Interviewer: What surface does the binder cover?

Designer: A patch of helices and loops on a response regulator transcription factor from Bacteroidota, where hydrophobic side chains lie among mostly acidic ones. The binder, a 78-residue miniprotein, meets it with helices 3 and 4. Every structure and binding effect here comes from a model, with nothing measured in a laboratory.

Interviewer: The target sequence is MKKSICIVEDDAGIRDIIGYILEDDSYNVQLCSSAKEFNAIISVSVPDVVVFDIMLPDGNGIELCKEMKDRGNTSSVPVLLMSAHSRPDEAMESGCADAFISKPFDIDYFKDKVTSYLAG

The starting binder, our first reference, is MEERIRERGREKGFSEEELDEIIEIYRYFKEDLKGKGQMEARKILVAYLKLIAKNKEERKKLLHYMQLITDLVAEEQQ

Co-folded model of the target and the binder:
Amino acid sequence: MKKSICIVEDDAGIRDIIGYILEDDSYNVQLCSSAKEFNAIISVSVPDVVVFDIMLPDGNGIELCKEMKDRGNTSSVPVLLMSAHSRPDEAMESGCADAFISKPFDIDYFKDKVTSYLAG
Amino acid sequence: MEERIRERGREKGFSEEELDEIIEIYRYFKEDLKGKGQMEARKILVAYLKLIAKNKEERKKLLHYMQLITDLVAEEQQ
Repeated sequence: MKKSICIVEDDAGIRDIIGYILEDDSYNVQLCSSAKEFNAIISVSVPDVVVFDIMLPDGNGIELCKEMKDRGNTSSVPVLLMSAHSRPDEAMESGCADAFISKPFDIDYFKDKVTSYLAG
Repeated sequence: MEERIRERGREKGFSEEELDEIIEIYRYFKEDLKGKGQMEARKILVAYLKLIAKNKEERKKLLHYMQLITDLVAEEQQ
């Protein structure tokens, strides 16, 4: 069974960039545009790693992270938060996520960081 | 800008042949990239790179070309 990465990012252009960066035959990538889309996917499959943008049109990535960590079937799933550079303190203060990625990001760093969670 | 691309690209380890390719891409999009921030410039270039990349190795190469161009475009806005 291939490992899976789930990305939650509301900006279509940024989702497109991330999808292009992560495209690889060795894992699957699911791209979500909202908290609603993520919640629908998580109800039927559990990804091996999730990346949330903190600012979502219908929610907050930190709250989604907390919800995953509170549920037994998803509590061990690594979570990364993406944030605009201007809000690093809120992401760091959450205590929830396993890692943080600032936007704009280095493409090698992004891919290496996210895929590093697939090895476990 | 083109001289800056060569200078920064040499620092990053690109060959002169690669820099020629990068400069051709920059020239093609120069007007579209004018005034853009890094992520907006990336959105413009990614659409093009997806059309031309033939395989995984070329995709990786073109992503790094894009990063060099868009980093410098963003720096000029500062």

Mutations are always in the binder, and the partners they touch are in the target. What does Q38->R + L49->N do?

Designer: In helix 3, Q38 rests against P104, while L49 lies on Y20 and hydrogen-bonds to it through the backbone. Predicted affinity falls sharply. The model cannot place this mutant reliably, so its contacts are unknown. Losing leucine's hydrophobic cover for the ring may hurt, but arginine could share the blame.

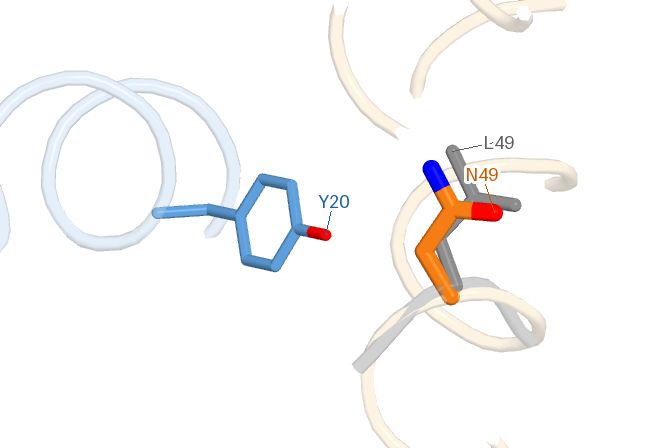
L49->N beside target Y20, with the old side chain gray, the new one orange and the target's residues blue. Dashes in these pictures mark polar contacts in a single prediction; only those that persist from model to model count as bonds in the text.

Interviewer: What about E11->K + R42->W?

Designer: The binder's E11, in helix 1, has no lasting partner. R42, in helix 3, touches I17 and I107 and hydrogen-bonds to the F105 backbone. The modelled interaction gets much stronger, and this mutant becomes the reference. W42 keeps both isoleucines without that bond, and the binder's K56 gains a salt bridge to D25. A ring plausibly suits the hydrophobic patch, though K11, still without a partner, might help by making the binder more positive.

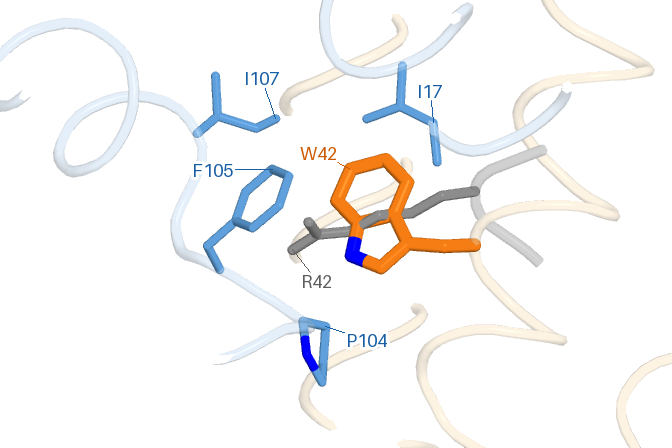
R42->W with target I17, P104, F105 and I107.

Interviewer: How does G37->S + V46->E fare?

Designer: G37 is in a loop, clear of the target; V46, in helix 3, sits against I17 and Y20. Computed binding goes down. E46 keeps I17, loses Y20 and brings its negative charge near D16. Repulsion is a likely cause, although the serine is not tested alone.

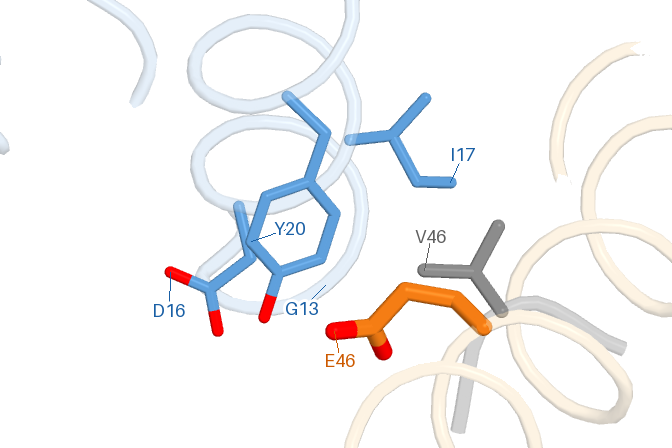
V46->E with target G13, D16, I17 and Y20.

Interviewer: And M39->V + W42->Y?

Designer: M39, in helix 3, reaches I14, K103 and P104, and W42 covers I17 and I107. This mutant is inferior by the score. Tyrosine retains both isoleucines, but valine no longer reaches K103, and the binder's L63 loses I21. Two smaller side chains may fill the interface less well.

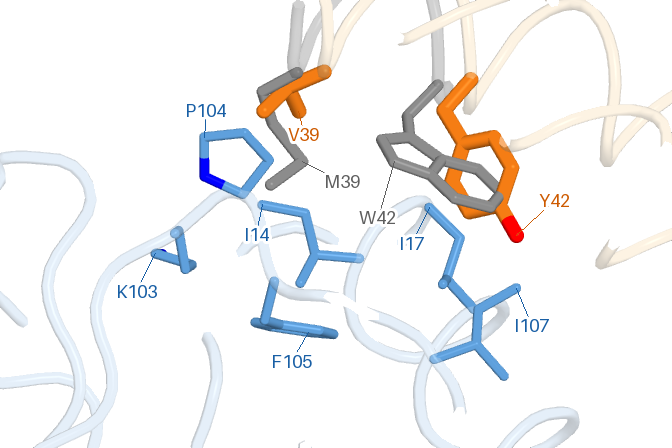
M39->V + W42->Y with target I14, I17, K103, P104, F105 and I107.

Interviewer: What happens with K30->R + Q67->R?

Designer: K30, in helix 2, has no regular partner. Q67, in helix 4, hydrogen-bonds to D106 and the I107 backbone. The modelled interaction gets weaker. R67 trades those bonds for a salt bridge with D108, and the binder's H64 loses its own hydrogen bond to D108. The new charge pair apparently fails to repay the polar network it displaces.

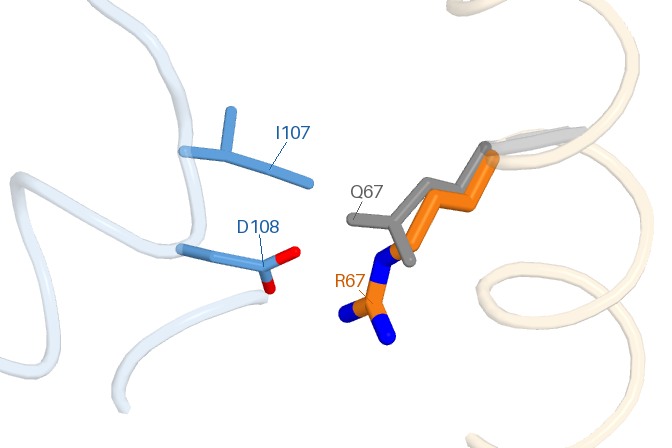
Q67->R near target I107 and D108, with the old binder laid onto the new pose.

Interviewer: What of Q38->P + W42->Q?

Designer: Q38 touches P104, and W42 spans I17 and I107. Predicted affinity hardly moves, so the reference stays. Proline keeps P104. Q42 holds I17 and gives up I107, but restores the hydrogen bond to the F105 backbone, while the binder's L63 picks up I107. These exchanges may cancel, suggesting that a ring is not essential at 42.

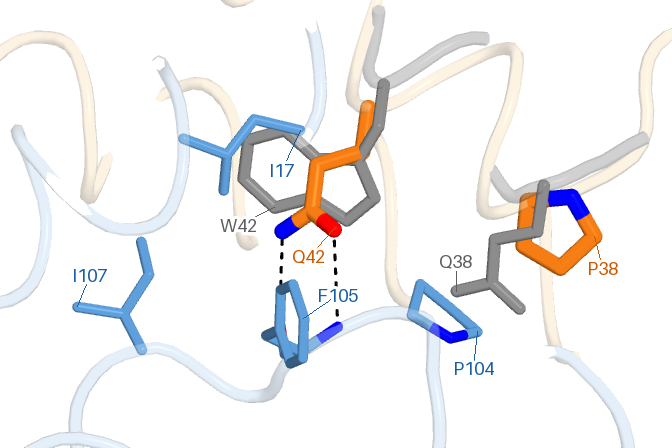
W42->Q + Q38->P with target I17, P104, F105 and I107.

Interviewer: Take Q38->I + R59->L.

Designer: Q38 again borders P104. R59, in helix 4, lies against Y20 and forms a salt bridge with E23. Computed binding goes down steeply. The new residues still touch P104 and Y20, but leucine cannot pair with E23. The binder settles differently, its W42 leaving I17 and I107 for I14, P104 and F105. The salt bridge may help hold the orientation.

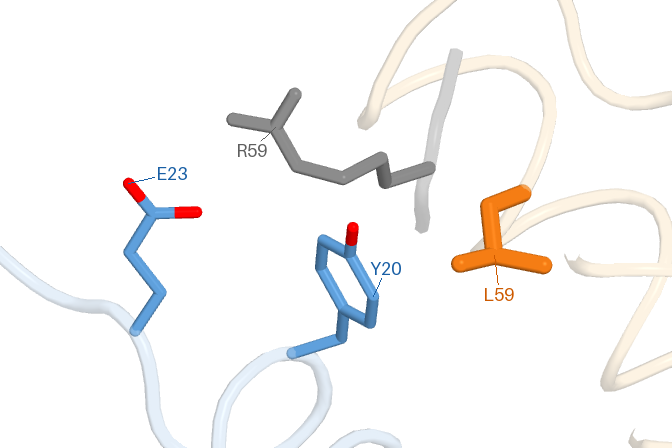
R59->L with target Y20 and E23.

Interviewer: How about V46->I + K60->N?

Designer: V46 contacts I17 and Y20, while K60, in helix 4, sits near the similarly positive K111. The mutant is far inferior by the score. I46 keeps both partners, and N60 has none. Elsewhere, the binder's K56 loses its bridge to D25 and its L63 loses I21. Extra bulk at 46 might nudge helix 4 away, but the contacts leave the size of the drop unexplained.

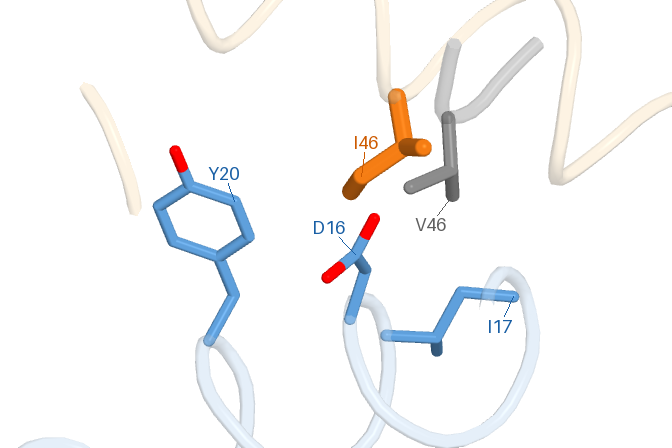
V46->I with target D16, I17 and Y20.

Interviewer: What comes of W42->F + L63->Q?

Designer: W42 covers the two isoleucines, and L63, in helix 4, nestles against Y20 and I21. The modelled interaction gets much weaker, with no dependable arrangement of the complex. Phenylalanine preserves an aromatic ring, so I suspect the polar glutamine on a hydrophobic surface, though this pair cannot separate them.

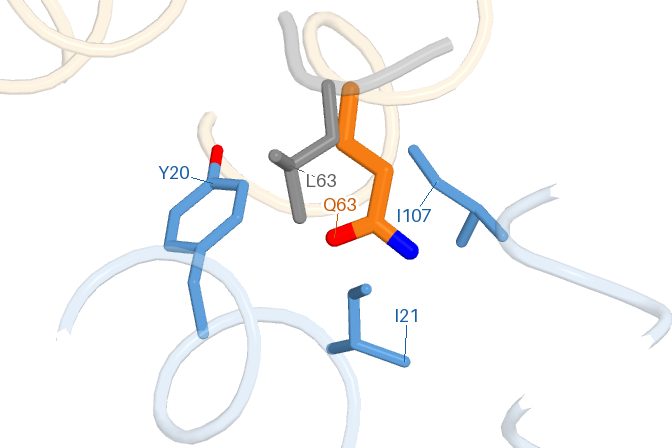
L63->Q with target Y20, I21 and I107.

Interviewer: And K56->H + K60->S?

Designer: Both are in helix 4: K56 touches E23 and bridges to D25, and K60 neighbours K111. Predicted affinity falls. Histidine hydrogen-bonds to E23 but loses D25, and serine finds no partner. Shorter and mostly neutral, histidine is probably a poor substitute beside this acidic loop. Removing K60 has now twice brought no net gain, though always alongside another mutation.

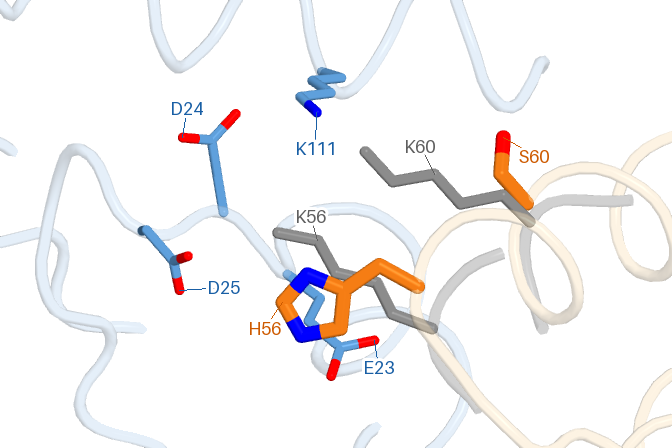
K56->H + K60->S with target E23, D24, D25 and K111.

Interviewer: What does W42->F + K43->R give?

Designer: W42 lies on I17 and I107. Its neighbour K43 forms a salt bridge with the target's D11 and touches G13 and I14. Computed binding goes down. F42 keeps both isoleucines, and R43 keeps the bridge and G13 but loses I14. Arginine's broader tip may fit less well, or the smaller ring may cost something.

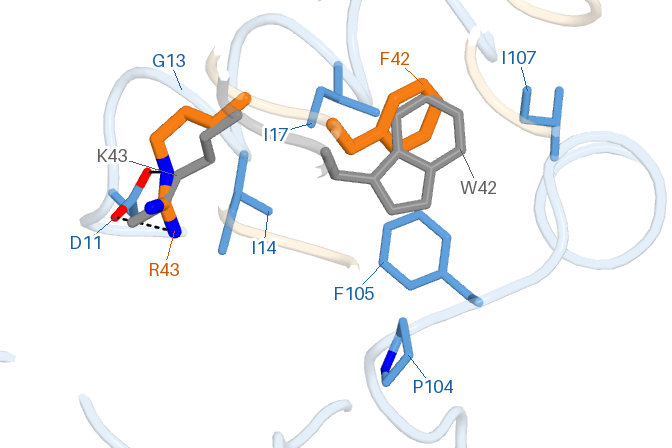
K43->R + W42->F with target D11, G13, I14, I17, P104, F105 and I107.

Interviewer: Consider K43->E + L63->A.

Designer: K43 pairs with the target's D11 beside G13 and I14, and L63 meets Y20 and I21. Predicted affinity falls a long way, and the binder's placement becomes uncertain. Either mutation could be responsible: one puts an acid where a base faced aspartate, and the other strips away most of a hydrophobic side chain.

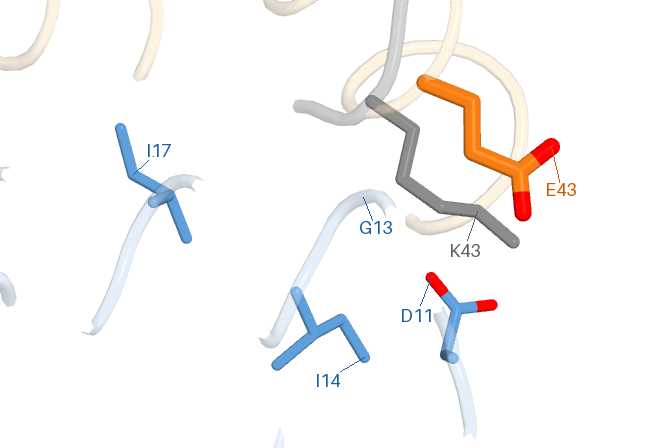
K43->E with target D11, G13, I14 and I17.

Interviewer: What about Y28->K + W42->F?

Designer: Y28, in helix 2, makes no persistent contact, and W42 covers I17 and I107. This mutant is superior by the score and becomes the reference. F42 holds the same isoleucines, while the binder's M39 gains F105 and its L63 and H64 gain I107. The smaller ring may let them settle closer. K28 has no partner but adds positive charge, so the credit cannot be divided. The earlier F42 mutants may have suffered from their other mutations.

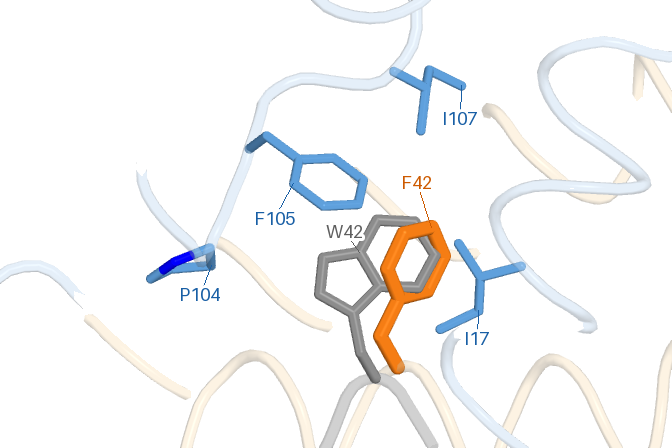
W42->F with target I17, P104, F105 and I107.

Interviewer: How does F42->W + V46->E compare?

Designer: F42 touches I17 and I107, and V46 touches I17 and Y20. The modelled interaction gets far weaker. W42 adds F105 as the binder's M39 loses it. E46 again abandons Y20 and approaches D16, making charge repulsion the leading suspect.

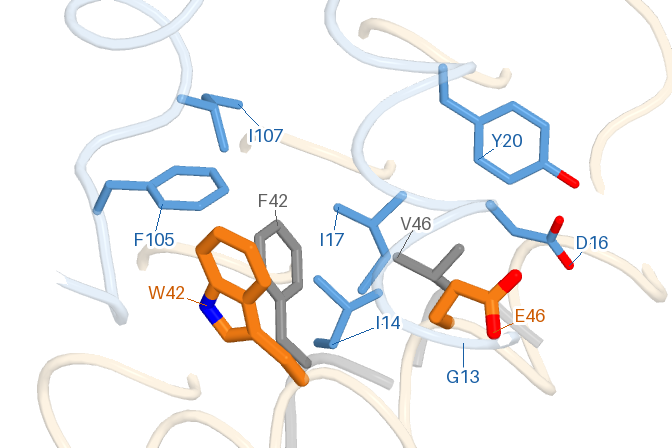
V46->E + F42->W with target G13, I14, D16, I17, Y20, F105 and I107.

Interviewer: And A41->M + F42->W?

Designer: A41, in helix 3, has no target partner, while F42 has its two isoleucines. Computed binding is about level, and the reference stands. M41 stays out of contact. W42 touches I17 and F105, and the binder's M39, L63 and H64 lose their recent gains. Those contacts seem dispensable here, and tryptophan alone is unlikely to explain the previous drop.

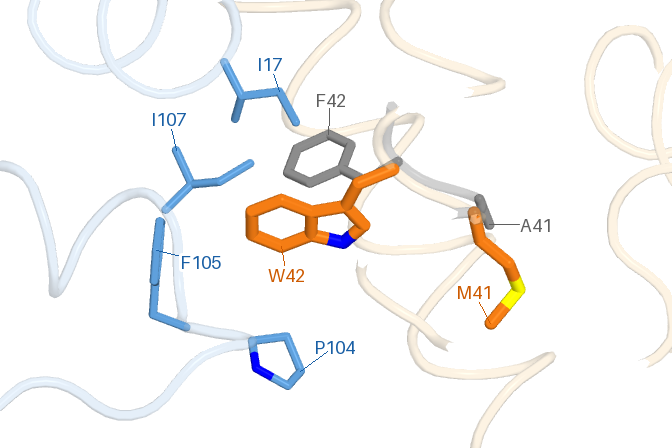
F42->W + A41->M with target I17, P104, F105 and I107.

Interviewer: What happens with I22->T + V46->E?

Designer: The binder's I22, in helix 2, is away from the interface; V46 rests on I17 and Y20. Predicted affinity falls heavily. E46 retains both partners this time but still sits near D16. The binder's M39 loses K103 and F105, and its L63 loses I107. An unwelcome charge may loosen the wider interface, though threonine could also disturb the binder's fold.

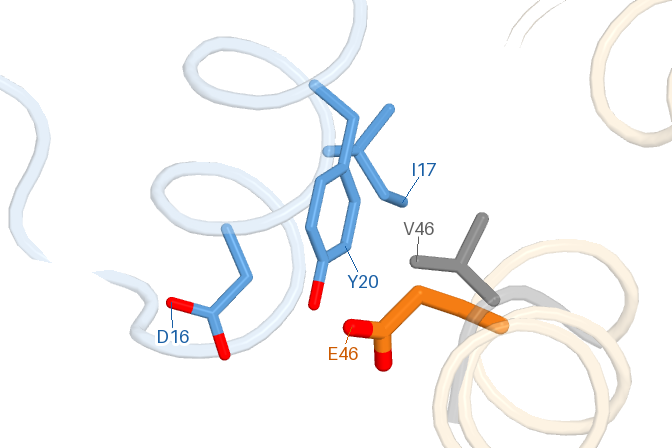
V46->E with target D16, I17 and Y20.

Interviewer: And K30->R + V46->E?

Designer: K30 has no partner, and V46 has I17 and Y20. By the score, the mutant is much inferior. R30 stays out of contact, E46 again keeps its partners while crowding D16, and the same neighbouring contacts disappear. Glutamate here has lost with four different companions, which points strongly to the acid itself.

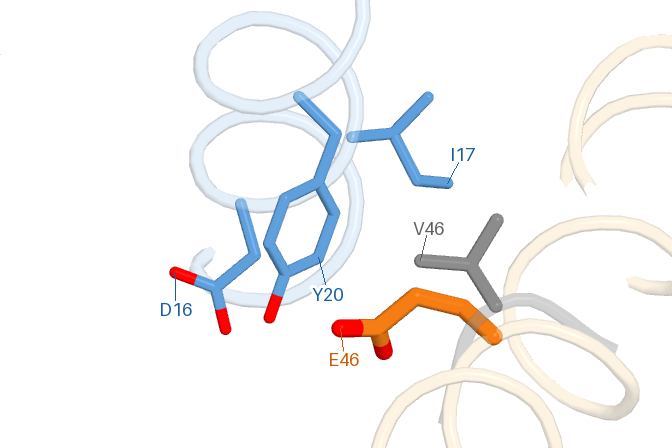
V46->E beside target D16, I17 and Y20.

Interviewer: What of I22->T + F42->W?

Designer: I22 makes no lasting contact, and F42 sits on I17 and I107. The modelled interaction gets weaker. T22 has no partner and W42 keeps both isoleucines, but the binder's M39 loses K103 and F105. Since tryptophan was tolerated alongside M41, threonine may be at fault, perhaps through the binder's internal packing.

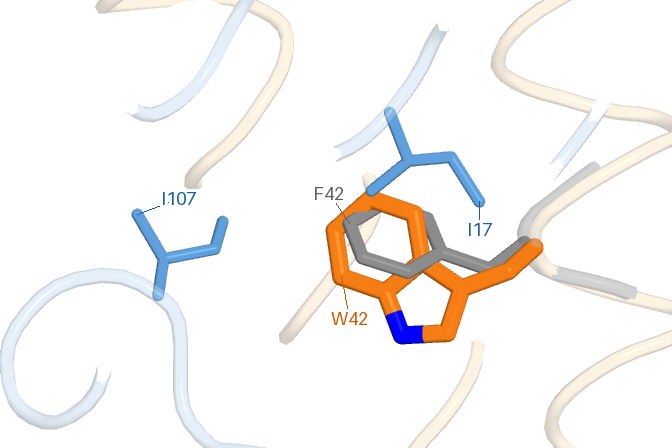
F42->W with target I17 and I107.

Interviewer: How does M39->V + K43->E turn out?

Designer: M39 reaches I14, K103, P104 and F105, while K43 touches G13 and bridges to the target's D11. Computed binding goes down sharply. Valine keeps only I14 and P104, and E43 replaces the salt bridge with two acids side by side. Shorter reach and repulsion probably both contribute.

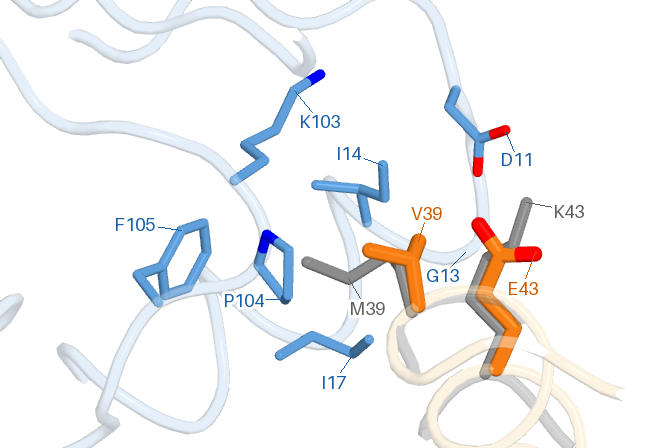
K43->E + M39->V with target D11, G13, I14, I17, K103, P104 and F105.

Interviewer: Which design is best overall?

Designer: The one carrying E11->K + Y28->K + R42->F relative to the start. Its predicted affinity is far higher, and its interface is modelled with confidence.

Its sequence is MEERIRERGRKKGFSEEELDEIIEIYRKFKEDLKGKGQMEAFKILVAYLKLIAKNKEERKKLLHYMQLITDLVAEEQQ

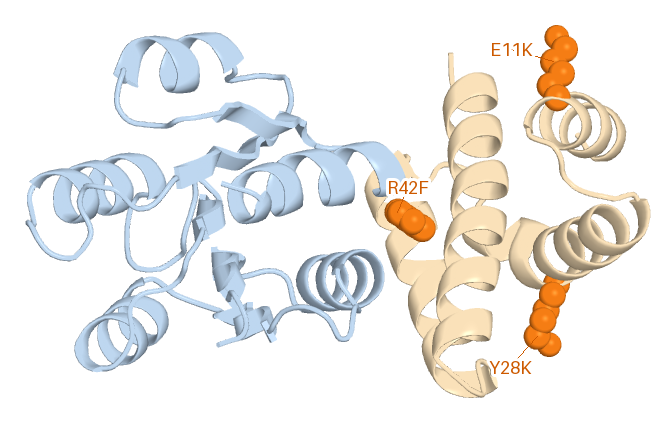
The whole final complex, with the target pale blue, the binder pale orange and the side chains that differ from the start as orange spheres.

Interviewer: So what does this target want from a binder?

Designer: The predictions favor a hydrophobic centre with mostly positive edges, although the mutations came in pairs and individual roles are inferred. In the centre, the binder's F42, V46, L49 and L63 cover the target's I17, Y20, I21 and I107, while a long M39 reaches I14 and K103 through F105. Position 42 has some freedom: tryptophan can match phenylalanine, and glutamine holds its own in one pairing.

At the edges, they favor the binder's K43, K50, K56 and R59 facing the target's D11, D16, D25 and E23, respectively. Neutral hydrogen bonding suits the remaining loop and adjoining helix, with the binder's Q67 at D106 and I107 and its H64 at D108. Lysines at binder positions 11 and 28 accompany the gains without steadily touching the target.

The predictions argue most clearly against an acid at binder position 46 or 43. They also discourage polar side chains at 49 and 63, shortening 39 or 63, arginine at 67, and giving up the salt bridges at 56 and 59.